Our target was a bacterial DUF4313 domain-containing protein, possibly just one domain of it: MIPTWIIHFIPCGQVSYHTHGLNAYGSLELELNLPLEPNQGSVFINLIANEIAEKGKRYRSGDREDDVFNLPVYLYETTPIQPSGSNDRVLRILFCDPAGRYPWEPECEGMYSRQLNVLEKKEMATLLHTRKNGDFHSGPN

Our starting point was a 65-residue minibinder: MSARKQRLLERALVASPDFMESLIEKGLIEVDWDEDDPDNFEMKINEENEEFVKILDFIVGQIKD

This is the structural model for those sequences.
Amino acid sequence: MIPTWIIHFIPCGQVSYHTHGLNAYGSLELELNLPLEPNQGSVFINLIANEIAEKGKRYRSGDREDDVFNLPVYLYETTPIQPSGSNDRVLRILFCDPAGRYPWEPECEGMYSRQLNVLEKKEMATLLHTRKNGDFHSGPN
Amino acid sequence: MSARKQRLLERALVASPDFMESLIEKGLIEVDWDEDDPDNFEMKINEENEEFVKILDFIVGQIKD
């Protein structure tokens, strides 16, 4: 599929990538906040964008995507690093560290932990706890 | 290059056409395809550029087969 969206790369401060144009598919824009080389970041964000645009996937905050990367990623709705308005929202793609630890987990290290600030870590942990209790109230998945 | 690595790399570059075009322009990859069958193409990588190979290996290493 040929992308109809563009990717902005922000090299200063916290390195960030975000899309413009996924709203045409009824989705929030994507954000990726790892200090990757620009070509690495563009590939990774586009792989998720194609699940939305080509395969019609719709992600909610807290959703896990198991079929794109070797280790699952999570989608998290939050305020972008550089909001253009007071109500801007994005879906941030959250990667685990090489040991499989996610940024809301206390042992997650380095640049992977910095994908979320302190409040966002608490929010994500609460969201997943609430979803687990609501989704698996009486039985297995 | 292994068939698995080539398959994953093709998936990555098709996802980012601007990146693929940039690599072709710089002579870092070549794409040879049948004009009568556009789905049938072959990609070759300049494996002498070590920094480029490292970038591609990282990308391929993260993508689910």

Let's begin with the site. A helical stretch of the target offered hydrophobic Val43, Phe44 and Leu47 among polar Asn39, Gln40, Ser42 and Asn46. The binder's three helices gathered there, while its tail followed the target loop from Asp66 to Asn70. Every structure and every effect on binding here was computed, not measured. Each design was made from, and compared with, the best so far, which I'll call the reference.

## Design 1

The variant with Ile55 to Met and Ile59 to Glu fell far short of the reference in predicted binding. In the binder's third helix, Ile59 had rested on target Gln40, Val43 and Phe44, while Ile55 only grazed Gln40. No reliable complex emerged, perhaps because burying a charge against hydrophobic side chains is costly.

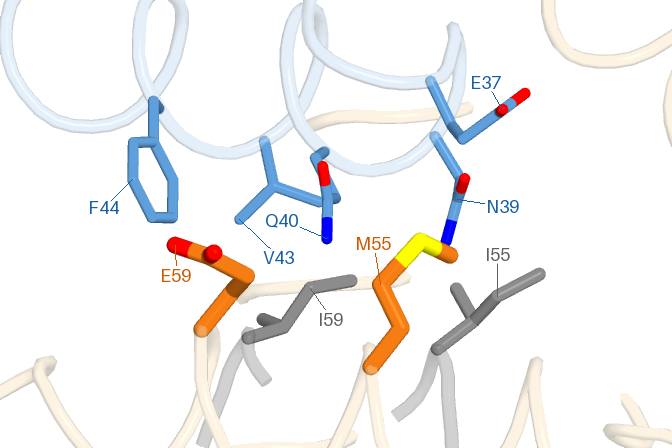
Ile59 to Glu and Ile55 to Met near target Gln40, Val43 and Phe44, with old side chains gray, new ones orange and target residues blue. These views use one predicted model apiece and draw its polar contacts as dashes; the text follows the consensus of the predictions, so the two can differ.

## Design 2

With Ala15 to Met and Gln62 to Ser, the binder was expected to bind far less avidly. Its first-helix Ala15 had sat against target Leu47, with a backbone hydrogen bond to Asn46, and its third-helix Gln62 had covered target Phe44. Crowding at 15 or lost packing at 62 could have been responsible, but the new placement was uncertain.

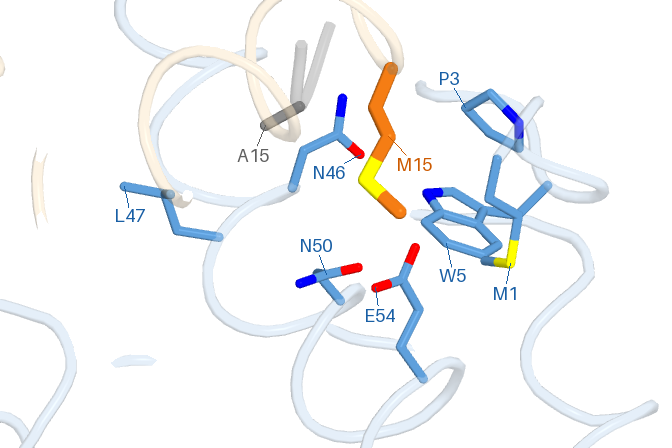
Ala15 to Met near target Asn46, Leu47 and Asn50.

## Design 3

After Ala12 to Glu and Ile63 to Met, the complex was predicted to form far less readily. The binder's first-helix Ala12 had brushed target Val43, and Ile63 in its tail had leaned on target Leu47. Without a dependable structure, I can only suggest that an acid or a more flexible chain suited those hydrophobic spots poorly.

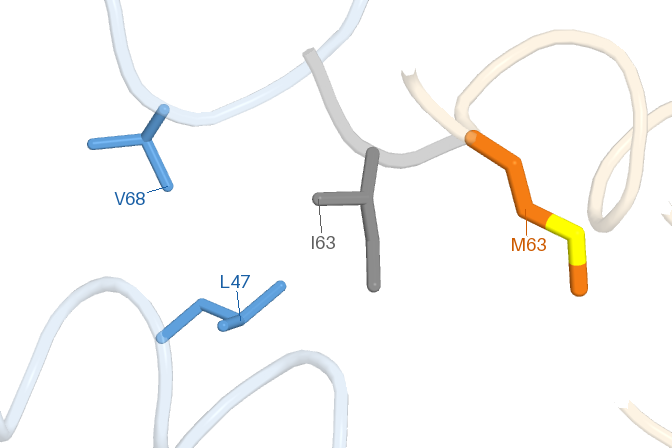
Ile63 to Met near target Leu47 and Val68.

## Design 4

Under Phe19 to Leu and Ile59 to Ala, computed affinity dropped sharply. Phe19, in the binder's second helix, had lain against target Asn39 and Val43, sharing Val43 with binder Ile59. Both side chains shrank, plausibly uncovering that patch, though the model settled on no clear arrangement.

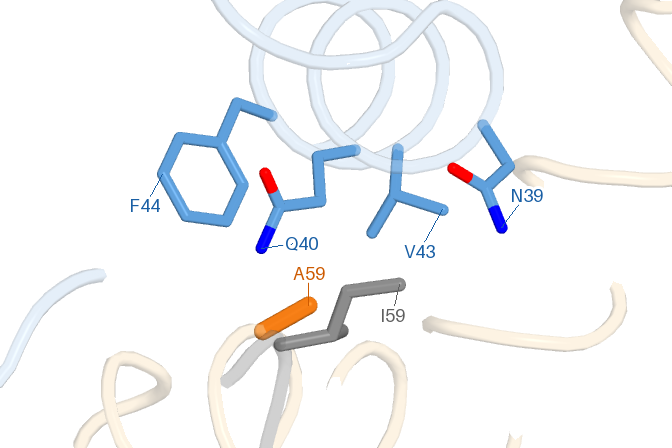
Ile59 to Ala near target Gln40, Val43 and Phe44.

## Design 5

The variant with Gln62 to Leu and Asp65 to Thr greatly underperformed the reference in modelled binding. Binder Gln62 had met target Phe44 and bonded backbone to backbone with Asn70, which the binder's terminal Asp65 scarcely reached. Leucine might seem a natural partner for phenylalanine, but no trustworthy contacts remained to explain the loss.

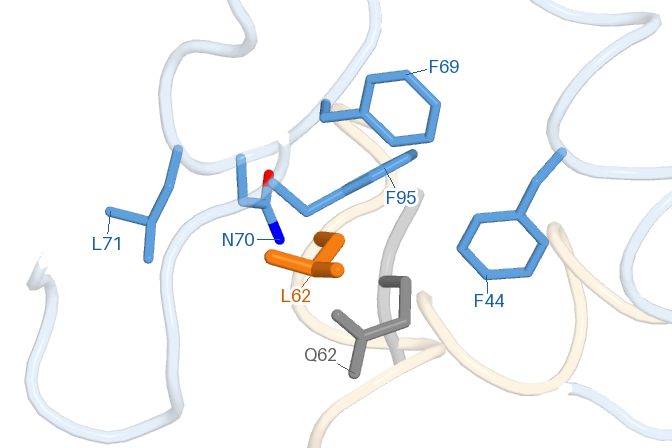
Gln62 to Leu near target Phe44, Asn70 and Phe95.

## Design 6

With Glu42 to Thr, Met43 to Ile and Gln62 to Phe, the binder was predicted to bind more avidly, and this became the reference. Binder Phe62 kept the contacts with target Phe44 and Asn70 and also reached Phe95. A ring bridging two aromatic residues is an appealing explanation. Binder positions 42 and 43, on a strand, made no lasting target contact, but we can't exclude their contribution.

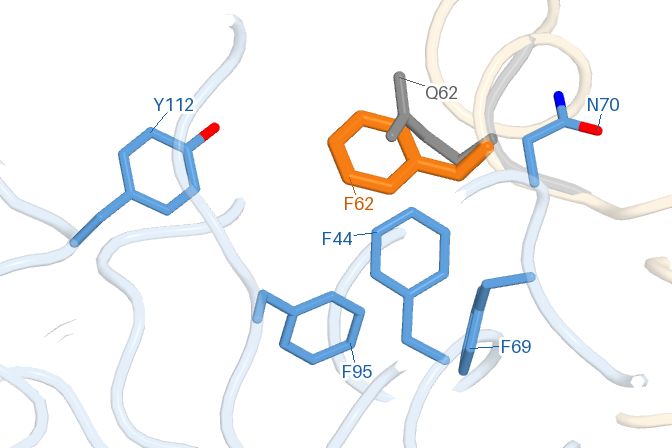
Gln62 to Phe near target Phe44, Asn70 and Phe95.

## Design 7

After Phe62 to His, Ile63 to Tyr and Lys64 to Tyr, the complex was expected to form much less readily. Binder Lys64 had made a salt bridge with target Asp67 and hydrogen bonds to the backbone of Asp66 and Val68. Tyrosine lacks that charge, and histidine made position 62 more polar. Any of the three edits may have left the binder without a convincing placement.

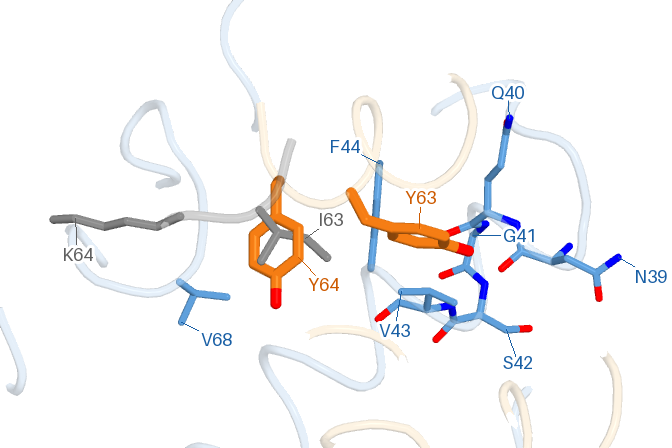
Lys64 to Tyr and Ile63 to Tyr, overlaid on the reference's pose, with target Val43, Phe44 and Val68.

## Design 8

Under Phe19 to Tyr and Ile63 to Tyr, predicted affinity fell steeply. Binder Phe19 had covered target Asn39 and Val43, and binder Ile63 had fitted against target Leu47. An extra hydroxyl at one spot or a bulky ring at the other may have been hard to accommodate; the resulting structure was too uncertain to say.

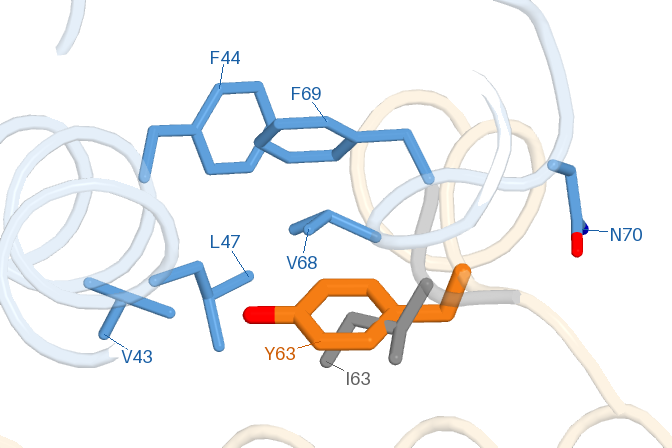
Ile63 to Tyr near target Leu47, Val68 and Asn70.

## Design 9

The Leu28 to Tyr variant outperformed the reference in computed binding and replaced it. This binder loop position had no persistent target contact before or after. Elsewhere, binder Arg11 gained packing against target Leu47, binder Ala12 against target Val43, and binder Ser16 gained a hydrogen bond to target Ser42. The effect therefore seemed indirect, perhaps through the seating of the first helix.

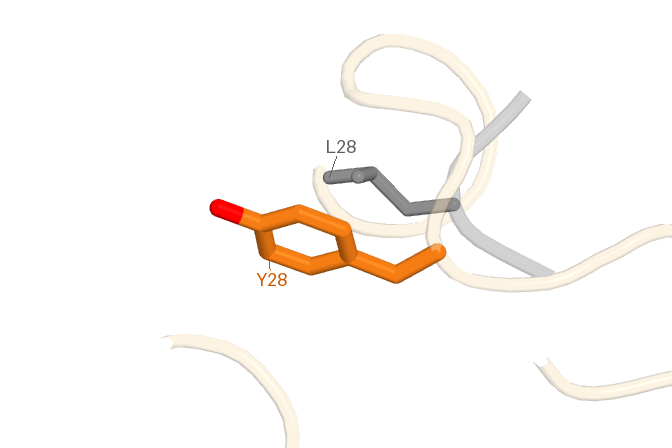
Leu28 to Tyr, with no target residue near enough to draw.

## Design 10

With Phe19 to Met, the binder was predicted to bind less avidly. Methionine still touched target Asn39 and Val43, and binder Ile55 picked up target Glu37. However, binder Ser16 let go of target Ser42 and Val43, hydrogen-bonding to Asn46 instead. This lone edit suggested that the rigid ring helped position the neighbouring loop.

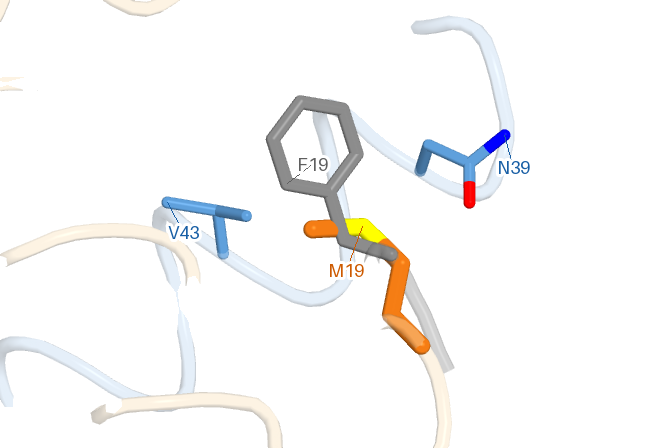
Phe19 to Met beside target Asn39 and Val43.

## Design 11

After Ala15 to Ser, Asp18 to Asn and Glu48 to Lys, the modelled complex formed far less readily. Binder Asp18 had only skimmed target Asn39, and binder Glu48, in a loop, had no regular target partner. That pointed tentatively to position 15, where a polar hydroxyl may have suited target Leu47 poorly, although no firm structure was available to check.

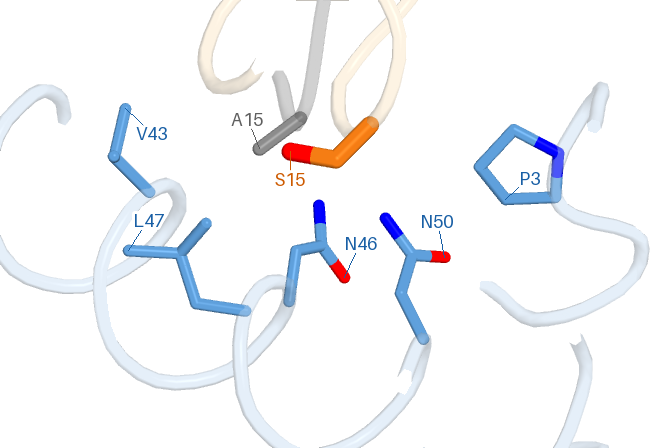
Ala15 to Ser near target Asn46 and Leu47.

## Design 12

Under Ser16 to Ala, Phe19 to Met and Phe62 to Val, expected affinity went down greatly. Binder Ala16 lacked the hydroxyl that had bonded to target Ser42, while binder Met19 kept its position's partners. Binder Val62 retained target Phe44 but exchanged Phe95 for Phe69. Hydrogen bonds from binder Ser22 and Ile63 to target Asn39 and Asn70, respectively, also vanished. Several losses probably added up.

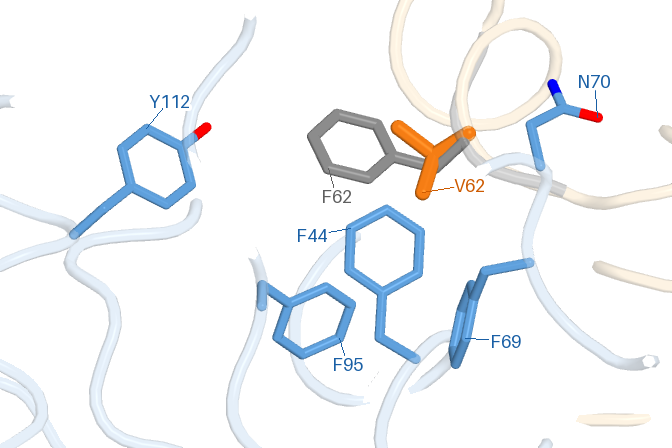
Phe62 to Val near target Phe44, Phe69 and Phe95.

## Design 13

The variant with Ser22 to Glu and Asn49 to Asp surpassed the reference in predicted binding, and both edits were carried forward. In the binder's second helix, Glu22 kept serine's hydrogen bond to target Asn39 but not its packing. Binder loop position 49 still had no stable target contact. These contacts didn't explain the gain.

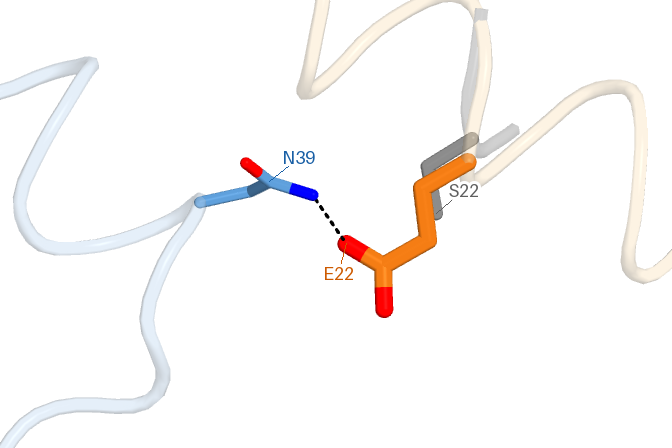
Ser22 to Glu beside target Asn39.

## Design 14

With Phe19 to Leu, Phe62 to Val and Ile63 to Lys, the binder was expected to bind much less avidly. It lost the rings that had met target Val43, Phe44 and Phe95, and acquired a charge where it had met Leu47. Its placement became unreliable, plausibly because so much hydrophobic packing was disturbed.

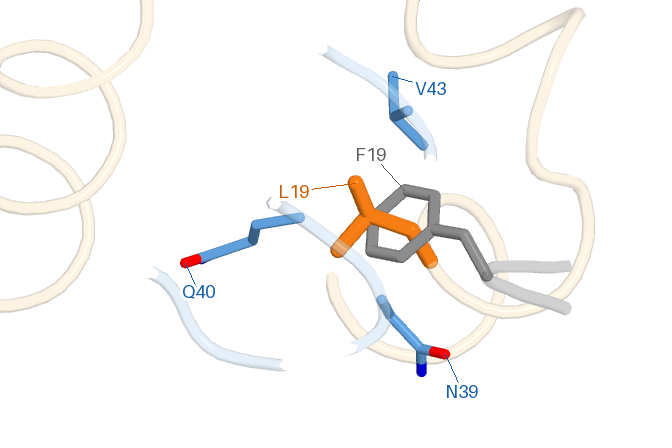
Phe19 to Leu near target Asn39, Gln40 and Val43.

## Design 15

After Arg11 to Gln, Ala15 to Glu and Phe19 to Lys, the complex was predicted to form far less readily. Binder Arg11 had by then only a glancing contact with target Leu47. The other edits put charges at positions that had faced target Leu47 and Val43, a likelier reason why no credible arrangement emerged.

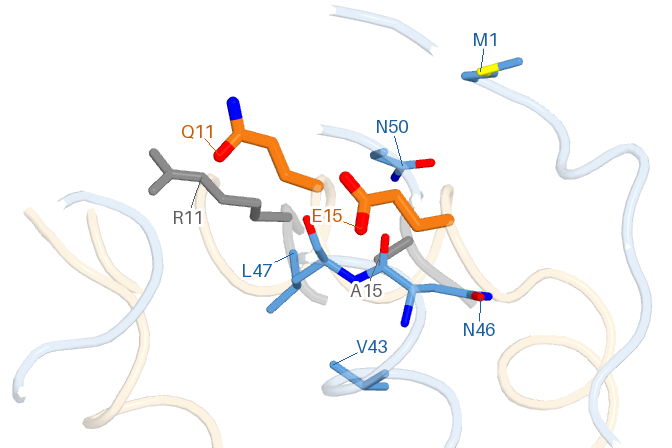
Ala15 to Glu and Arg11 to Gln, overlaid on the reference's pose, near target Asn46, Leu47 and Asn50.

## Design 16

Under Asp39 to Asn and Phe58 to Lys, computed affinity fell heavily. Binder loop position 39 engaged the target in neither form. In the third helix, Lys58 traded the ring's packing against target Leu36, Gln40 and Phe44 for a salt bridge with Glu37 and a backbone hydrogen bond to Gln40. Binder Glu22, Ile59 and Phe62 also lost target Asn39, Phe44 and Phe95, respectively. The new contacts apparently couldn't compensate.

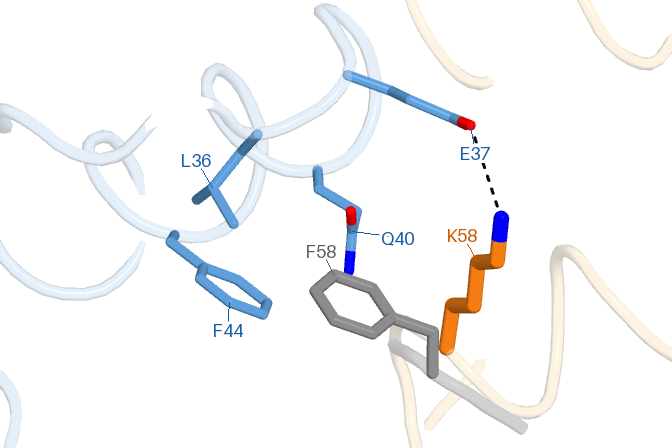
Phe58 to Lys near target Leu36, Glu37, Gln40 and Phe44.

## What the target wanted

The best overall was design 13, far ahead of the start in predicted binding: MSARKQRLLERALVASPDFMEELIEKGYIEVDWDEDDPDNFTIKINEEDEEFVKILDFIVGFIKD

It carried Ser22 to Glu, Leu28 to Tyr, Glu42 to Thr, Met43 to Ile, Asn49 to Asp and Gln62 to Phe.

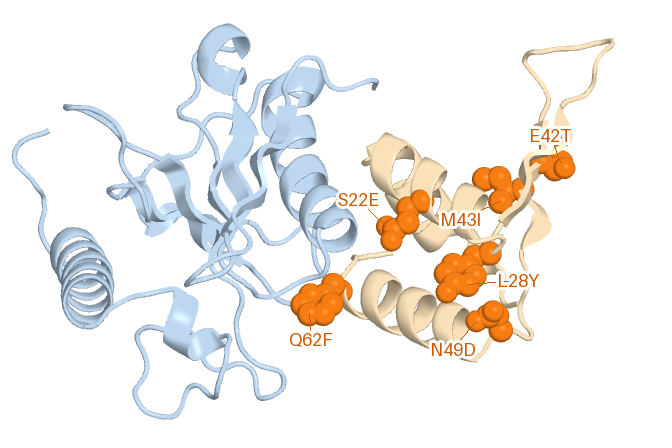
The final complex, with the target pale blue, the binder pale orange and side chains changed from the start as orange spheres.

So what should you take away? The predictions favored hydrophobic cover for target Val43, Phe44, Leu47 and Phe95, supplied by phenylalanine at binder positions 19, 58 and 62, isoleucine at 59 and 63, and small alanines at 12 and 15. Around that core, they favored binder Ser16 bonding to target Ser42, binder Glu22 to target Asn39, and binder Lys64 pairing with target Asp67, with backbone bonds to target Val68 and Asn70. Binder Tyr28 helped from outside the interface.

Most edits came in groups, so only the preferences at 19 and 28 were isolated. With that caution, the predictions argued against putting charges on the hydrophobic face, shrinking its large side chains or enlarging its alanines.